# Side-chain swaps in a nanobody against a bacterial cyclic nucleotide-binding domain

The target was a bacterial protein containing a cyclic nucleotide-binding domain, and the sequence used may represent one domain of it.

Target sequence: MVEIDPFLILEEEEYEDGDVILKEGTSTDWIYIILEGRVRIQKSTPKGVVSITTLGEERVVGEMAFLEKGKVPRAASAVALGYVRLGVLDHDKLTKEYDSLSPVFKKLILTLVRRLRYVTDAAVRFITKQ

The site combined a helical segment near the N-terminus, adjoining strands rich in glutamate, and neighboring loops. The binder was a 118-residue nanobody, numbered sequentially along its chain.

Starting nanobody: QVQLVESGGGLVQAGGSLRLSCAASGSTDNLVVMGWYRQAPGKERELVAAILVKFGTTYYADSVKGRFTISRDNAKNTVYLQMNSLKPEDTAVYYCAAKRLGVNYPYWGQGTQVTVSS

All structures and effects on binding reported here were computed, and none was measured. Each round made one swap in the parent, the best nanobody up to that point.

## Contacts across the three CDRs

In round 1, with Phe55Trp in CDR2, predicted binding suffered. Phe55 had rested against the target's Glu12, Glu14 and Arg85, whereas the tryptophan variant could not be placed reliably. The larger indole may have fitted poorly among these side chains. The parent was kept.

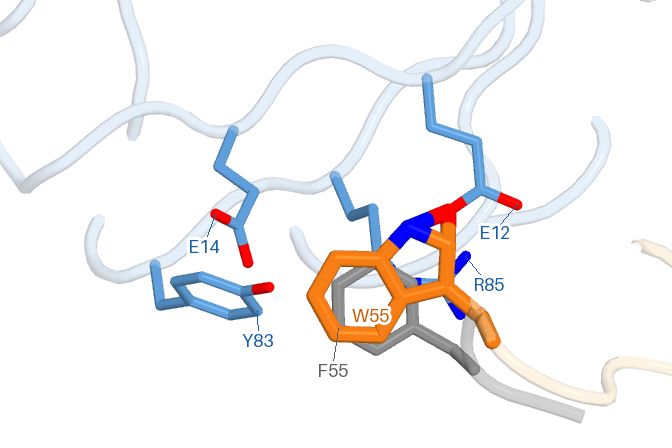
Phe55Trp near the target's Glu12, Glu14, Tyr83 and Arg85, with the old side chain in gray, the new one in orange and target residues in blue. Each close-up shows one of several predicted models, with close polar atoms joined by dashes; the discussion ignores those that don't recur across predictions.

Taken on its own, Val33Tyr in CDR1 (round 2) appeared to disfavor predicted binding strongly. Val33 had touched the target's Phe7, which was also surrounded by the nanobody's Tyr37, Leu47, Ala97, Lys99 and Pro106. No dependable complex emerged with tyrosine, possibly because its ring claimed space that Phe7 needed. The swap was dropped.

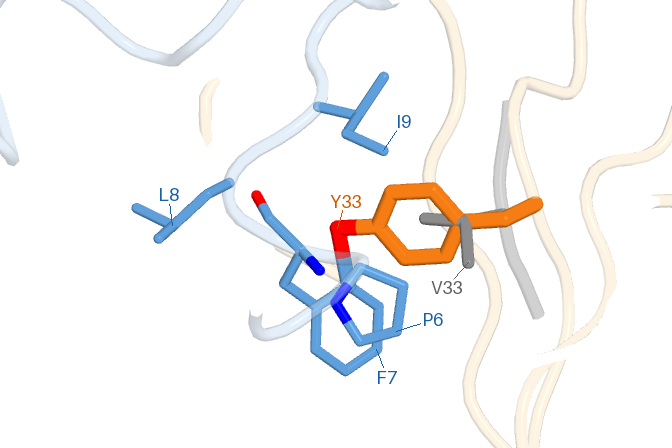
Val33Tyr with the target's Pro6, Phe7, Leu8 and Ile9.

For Leu101Val in CDR3 (round 3), the predicted outcome was a gain of affinity. Both side chains lay against the target's Glu11, so the contacts did not explain the gain. A shorter, β-branched residue might have suited the loop's shape better. This variant became the parent.

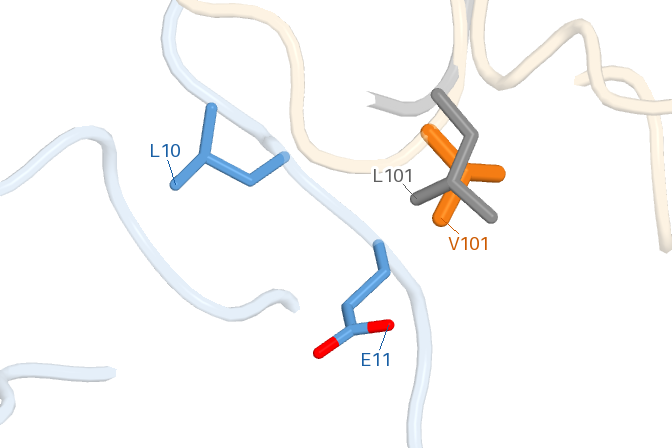
Leu101Val beside the target's Leu10 and Glu11.

## CDR2 beside the target's Arg85

With Phe55Asn in round 4, modelled binding weakened. The small polar amide reached the target's Arg85 but not Glu12 or Glu14. Elsewhere, the nanobody's Val32 left the target's Leu10 and Glu11, and contact with the target's Pro6 passed from Leu47 to Val33. The cost could therefore have been local or due to a wider shift. Phe55 stayed.

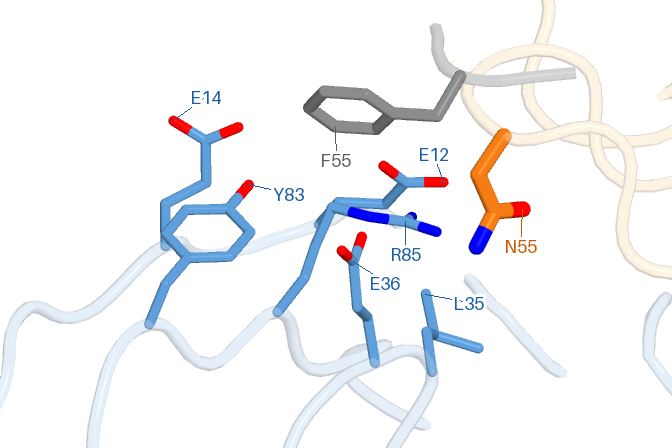
Phe55Asn among the target's Glu12, Glu14, Leu35, Glu36 and Arg85.

By itself, Phe55Leu (round 5) appeared roughly neutral for predicted binding. Leucine retained the target's Arg85 and exchanged Glu12 and Glu14 for Leu35 and Glu36. The nanobody's Val32 again lost its contacts, so that loss alone was unlikely to explain the asparagine result. An aromatic ring seemed dispensable here, and the parent was unchanged.

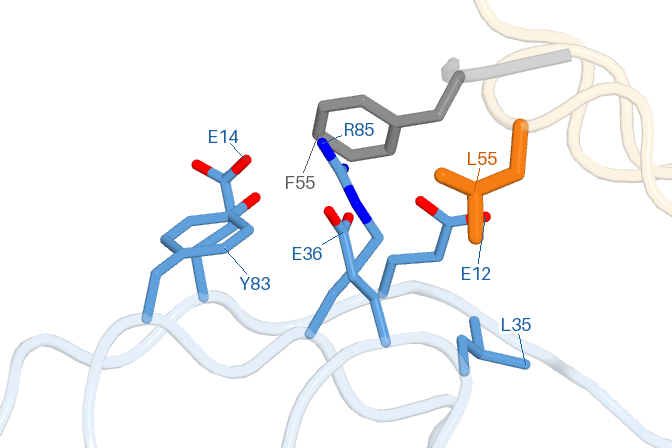
Phe55Leu among the target's Glu12, Glu14, Leu35, Glu36 and Arg85.

## Around the target's Pro6 and Phe7

Round 6 tested Ala50Met in CDR2, and the predicted outcome was a large loss of affinity. The alanine methyl group had sat against the target's Pro6 and Phe7. Methionine gave no trustworthy binding mode, suggesting too little room for a long side chain, even a flexible, nonpolar one. Ala50 was retained.

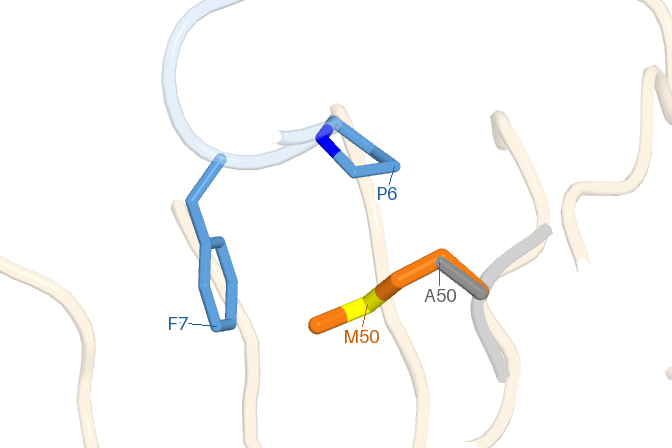
Ala50Met against the target's Pro6 and Phe7.

When Val33Tyr was repeated in round 7, now alongside Val101, predicted binding suffered badly. Valine's contact with the target's Phe7 again gave way to an uncertain complex, consistent with crowding in both backgrounds. The swap was discarded.

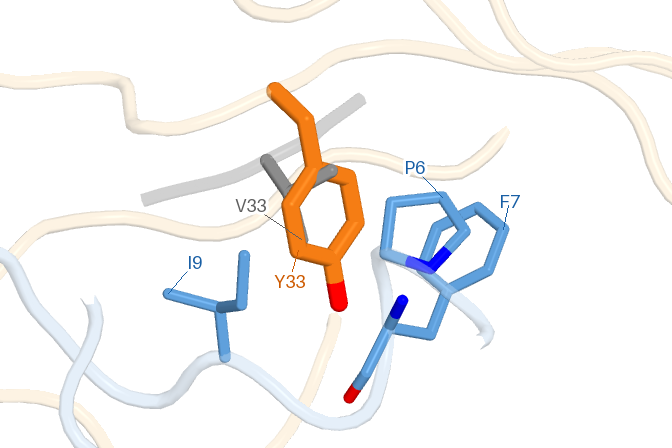
Val33Tyr with the target's Pro6, Phe7 and Ile9.

## CDR3 at the target's aspartates

Considered alone, Asn104His (round 8) appeared to favor binding in the model. Asparagine had formed a hydrogen bond with the target's Asp92. Histidine bonded to both Asp90 and Asp92 and laid its ring against them, and an imidazole is a natural hydrogen-bond donor for carboxylates. This apparently outweighed the loss of the salt bridge from the nanobody's Lys99 to the target's Asp90, and of Val32's contacts with the target's Leu10 and Glu11. His104 was carried forward.

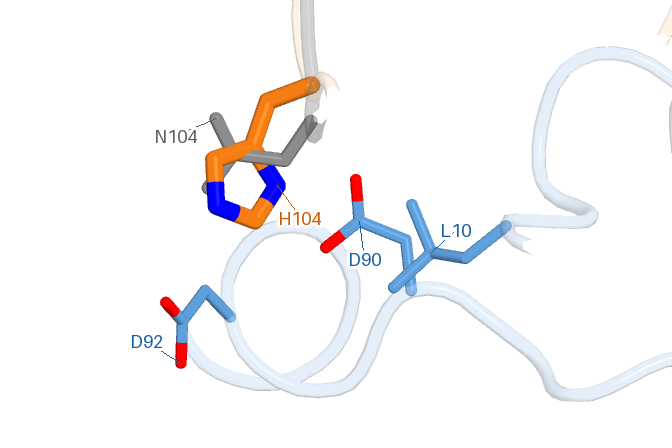
Asn104His near the target's Leu10, Asp90 and Asp92.

## CDR2 and neighboring CDR1

For Leu52Tyr in CDR2 (round 9), the prediction was a steep loss of affinity. Leu52 had spanned the target's Ile9, Glu12 and Leu35, a largely nonpolar patch suited to an aliphatic side chain. The tyrosine variant found no reliable placement, perhaps because the rigid phenol was too long. Leucine remained.

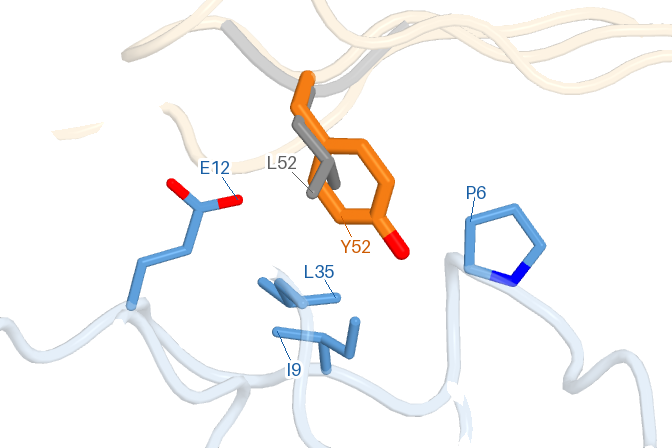
Leu52Tyr with the target's Pro6, Ile9, Glu12 and Leu35.

As for Phe55Tyr in round 10, predicted binding was essentially unaffected. Tyrosine kept the target's Arg85 and formed a hydrogen bond with Glu14, but no longer rested on the two glutamates. The nanobody's His104 also lost its bond to the target's Asp92. The added polar contact brought no net benefit, and the parent stood.

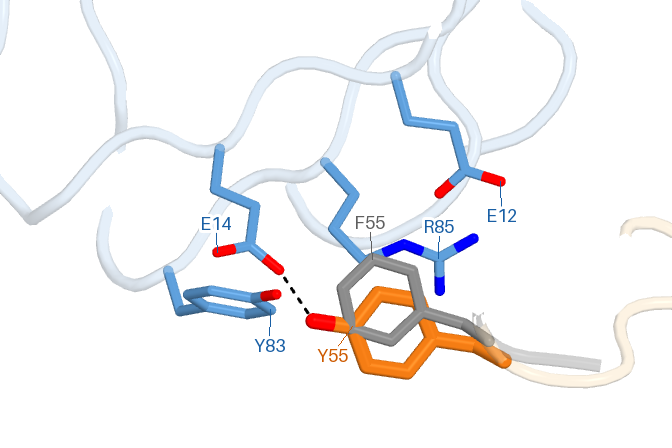
Phe55Tyr near the target's Glu12, Glu14, Tyr83 and Arg85.

On its own, Val33Ile (round 11) appeared binding-neutral in the model. The longer side chain reached the target's Pro6 as well as Phe7, while the nanobody's Phe55 and His104 lost their respective links to the target's Glu12 and Asp92. The position thus seemed to have room for an extra carbon, though not for tyrosine. Valine was kept.

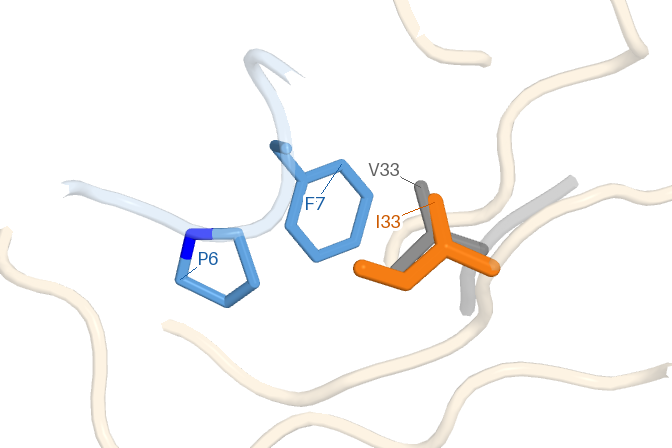
Val33Ile against the target's Pro6 and Phe7.

In round 12, Leu52Val gave a large predicted loss of affinity. Valine still touched the target's Leu35 but fell short of Ile9 and Glu12, and the hydrogen bond from the nanobody's Thr57 to the target's Arg85 was among other contacts lost. With both a larger and a smaller residue faring poorly, leucine's reach and shape seemed to matter. The parent was retained.

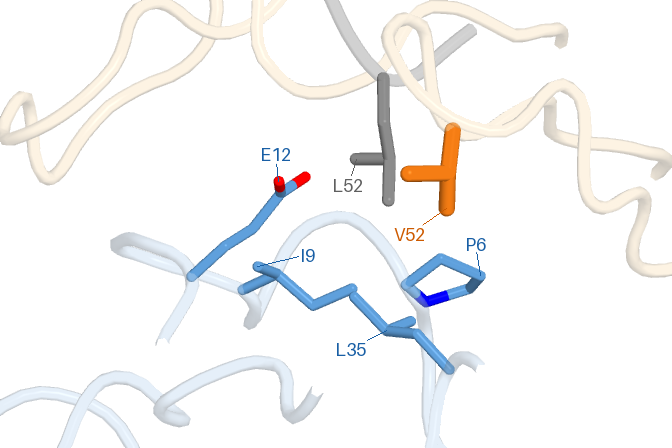
Leu52Val with the target's Pro6, Ile9, Glu12 and Leu35.

With Phe55Gly in round 13, modelled binding was largely unchanged. Glycine only grazed the target's Glu12 and Arg85, while contacts around the target's Asp5 and Pro6 rearranged. The phenyl ring evidently contributed little net benefit, so lost packing alone could not account for the asparagine result. The swap was not adopted.

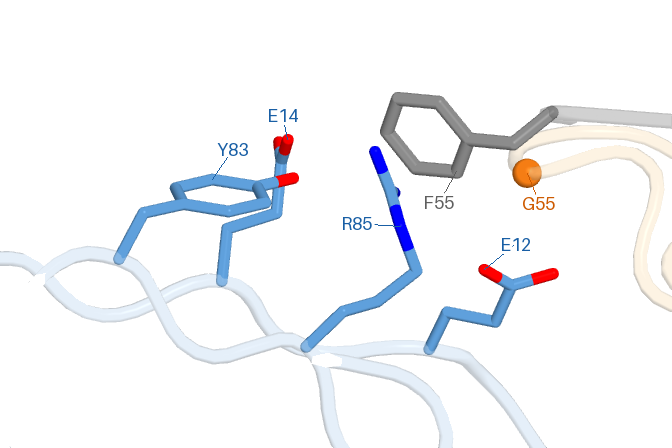
Phe55Gly near the target's Glu12, Glu14, Tyr83 and Arg85.

Taken alone, Thr57Asp in CDR2 (round 14) appeared to favor predicted binding. Threonine's hydrogen bond to the target's Arg85 became a salt bridge, and aspartate also touched the target's Val2. The charge pair probably outweighed both the nearby negative charge of the target's Glu12 and the loss of the hydrogen bond from the nanobody's Tyr37 to the target's Asp5. This variant became the parent.

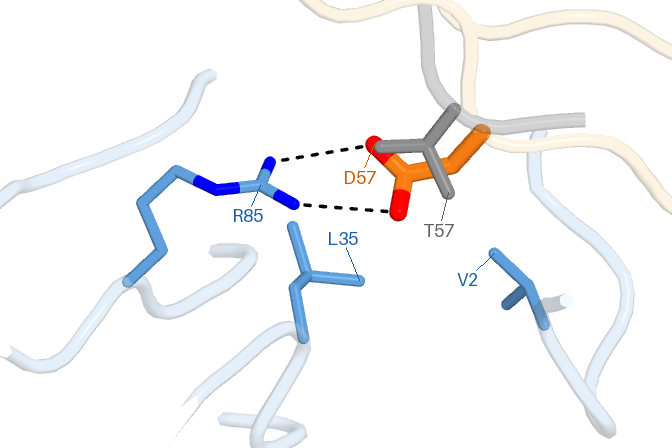
Thr57Asp with the target's Val2, Leu35 and Arg85.

For Phe55Glu in round 15, the predicted outcome was a sharp loss of affinity. Phe55 had by then touched only the target's Arg85. Glutamate formed a salt bridge with it and contacted Leu35, but lay close to the target's Glu36. The nanobody's Lys54 lost its salt bridge to the target's Glu14, and its Asp57 left the target's Val2 and neared the target's Glu57. A second acid at this already acidic surface plausibly caused more repulsion than Arg85 could offset. The swap was rejected.

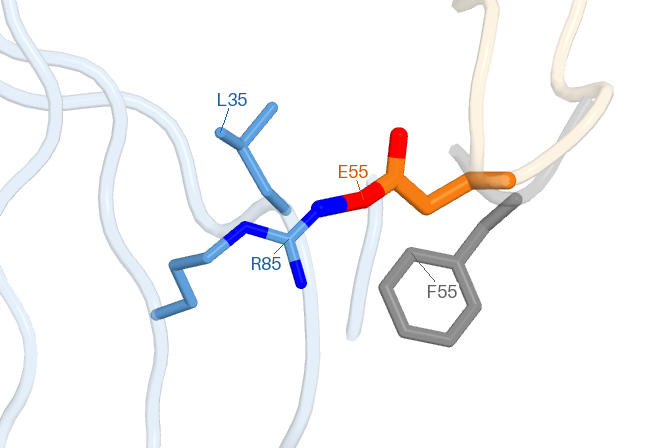
Phe55Glu near the target's Leu35 and Arg85, with the old binder laid onto the new pose.

## CDR3 along the target's strand

With Gly102Leu in round 16, predicted binding stayed about the same. The main-chain hydrogen bond to the target's Leu10 persisted, and leucine added contact with Glu11. A nonpolar side chain probably gained little against that charged residue. Gly102 was kept.

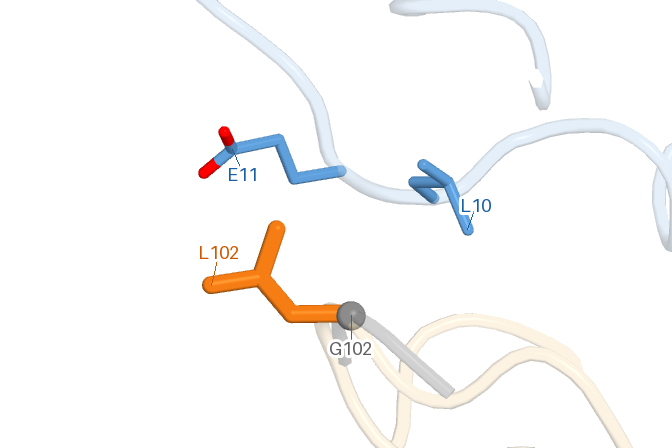
Gly102Leu beside the target's Leu10 and Glu11.

## The complete interface

The best design carried Thr57Asp/Leu101Val/Asn104His. It was predicted to bind far better than the starting nanobody, and its interface was modelled with confidence.

Final nanobody: QVQLVESGGGLVQAGGSLRLSCAASGSTDNLVVMGWYRQAPGKERELVAAILVKFGDTYYADSVKGRFTISRDNAKNTVYLQMNSLKPEDTAVYYCAAKRVGVHYPYWGQGTQVTVSS

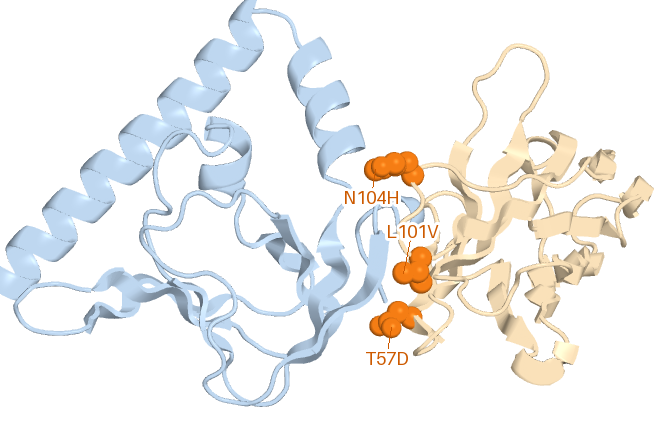
The whole final complex, with the target in pale blue, the nanobody in pale orange and side chains that differ from the start as orange spheres.

The predictions favored a close-fitting, mostly nonpolar cradle for the target's Pro6 and Phe7. It used valine or isoleucine at nanobody position 33 and alanine at 50, together with Tyr37, Leu47, Tyr59, Ala97, Lys99 and Pro106, which were not varied. Leucine was preferred at 52, against the target's Ile9 and Leu35.

Around this core, the models favored aspartate at nanobody position 57 for the target's Arg85, histidine at 104 for its Asp90 and Asp92, and valine over leucine at 101. The final interface also included a salt bridge from the nanobody's Lys54 to the target's Glu14, and main-chain hydrogen bonds from Thr58 and Gly102 to the target's Val2 and Leu10, respectively.

The predictions argued against tyrosine at nanobody position 33, methionine at 50, and either tyrosine or valine at 52. Position 55 accepted phenylalanine, tyrosine, leucine or glycine, but disfavored tryptophan, asparagine and, with Asp57 already present, especially glutamate.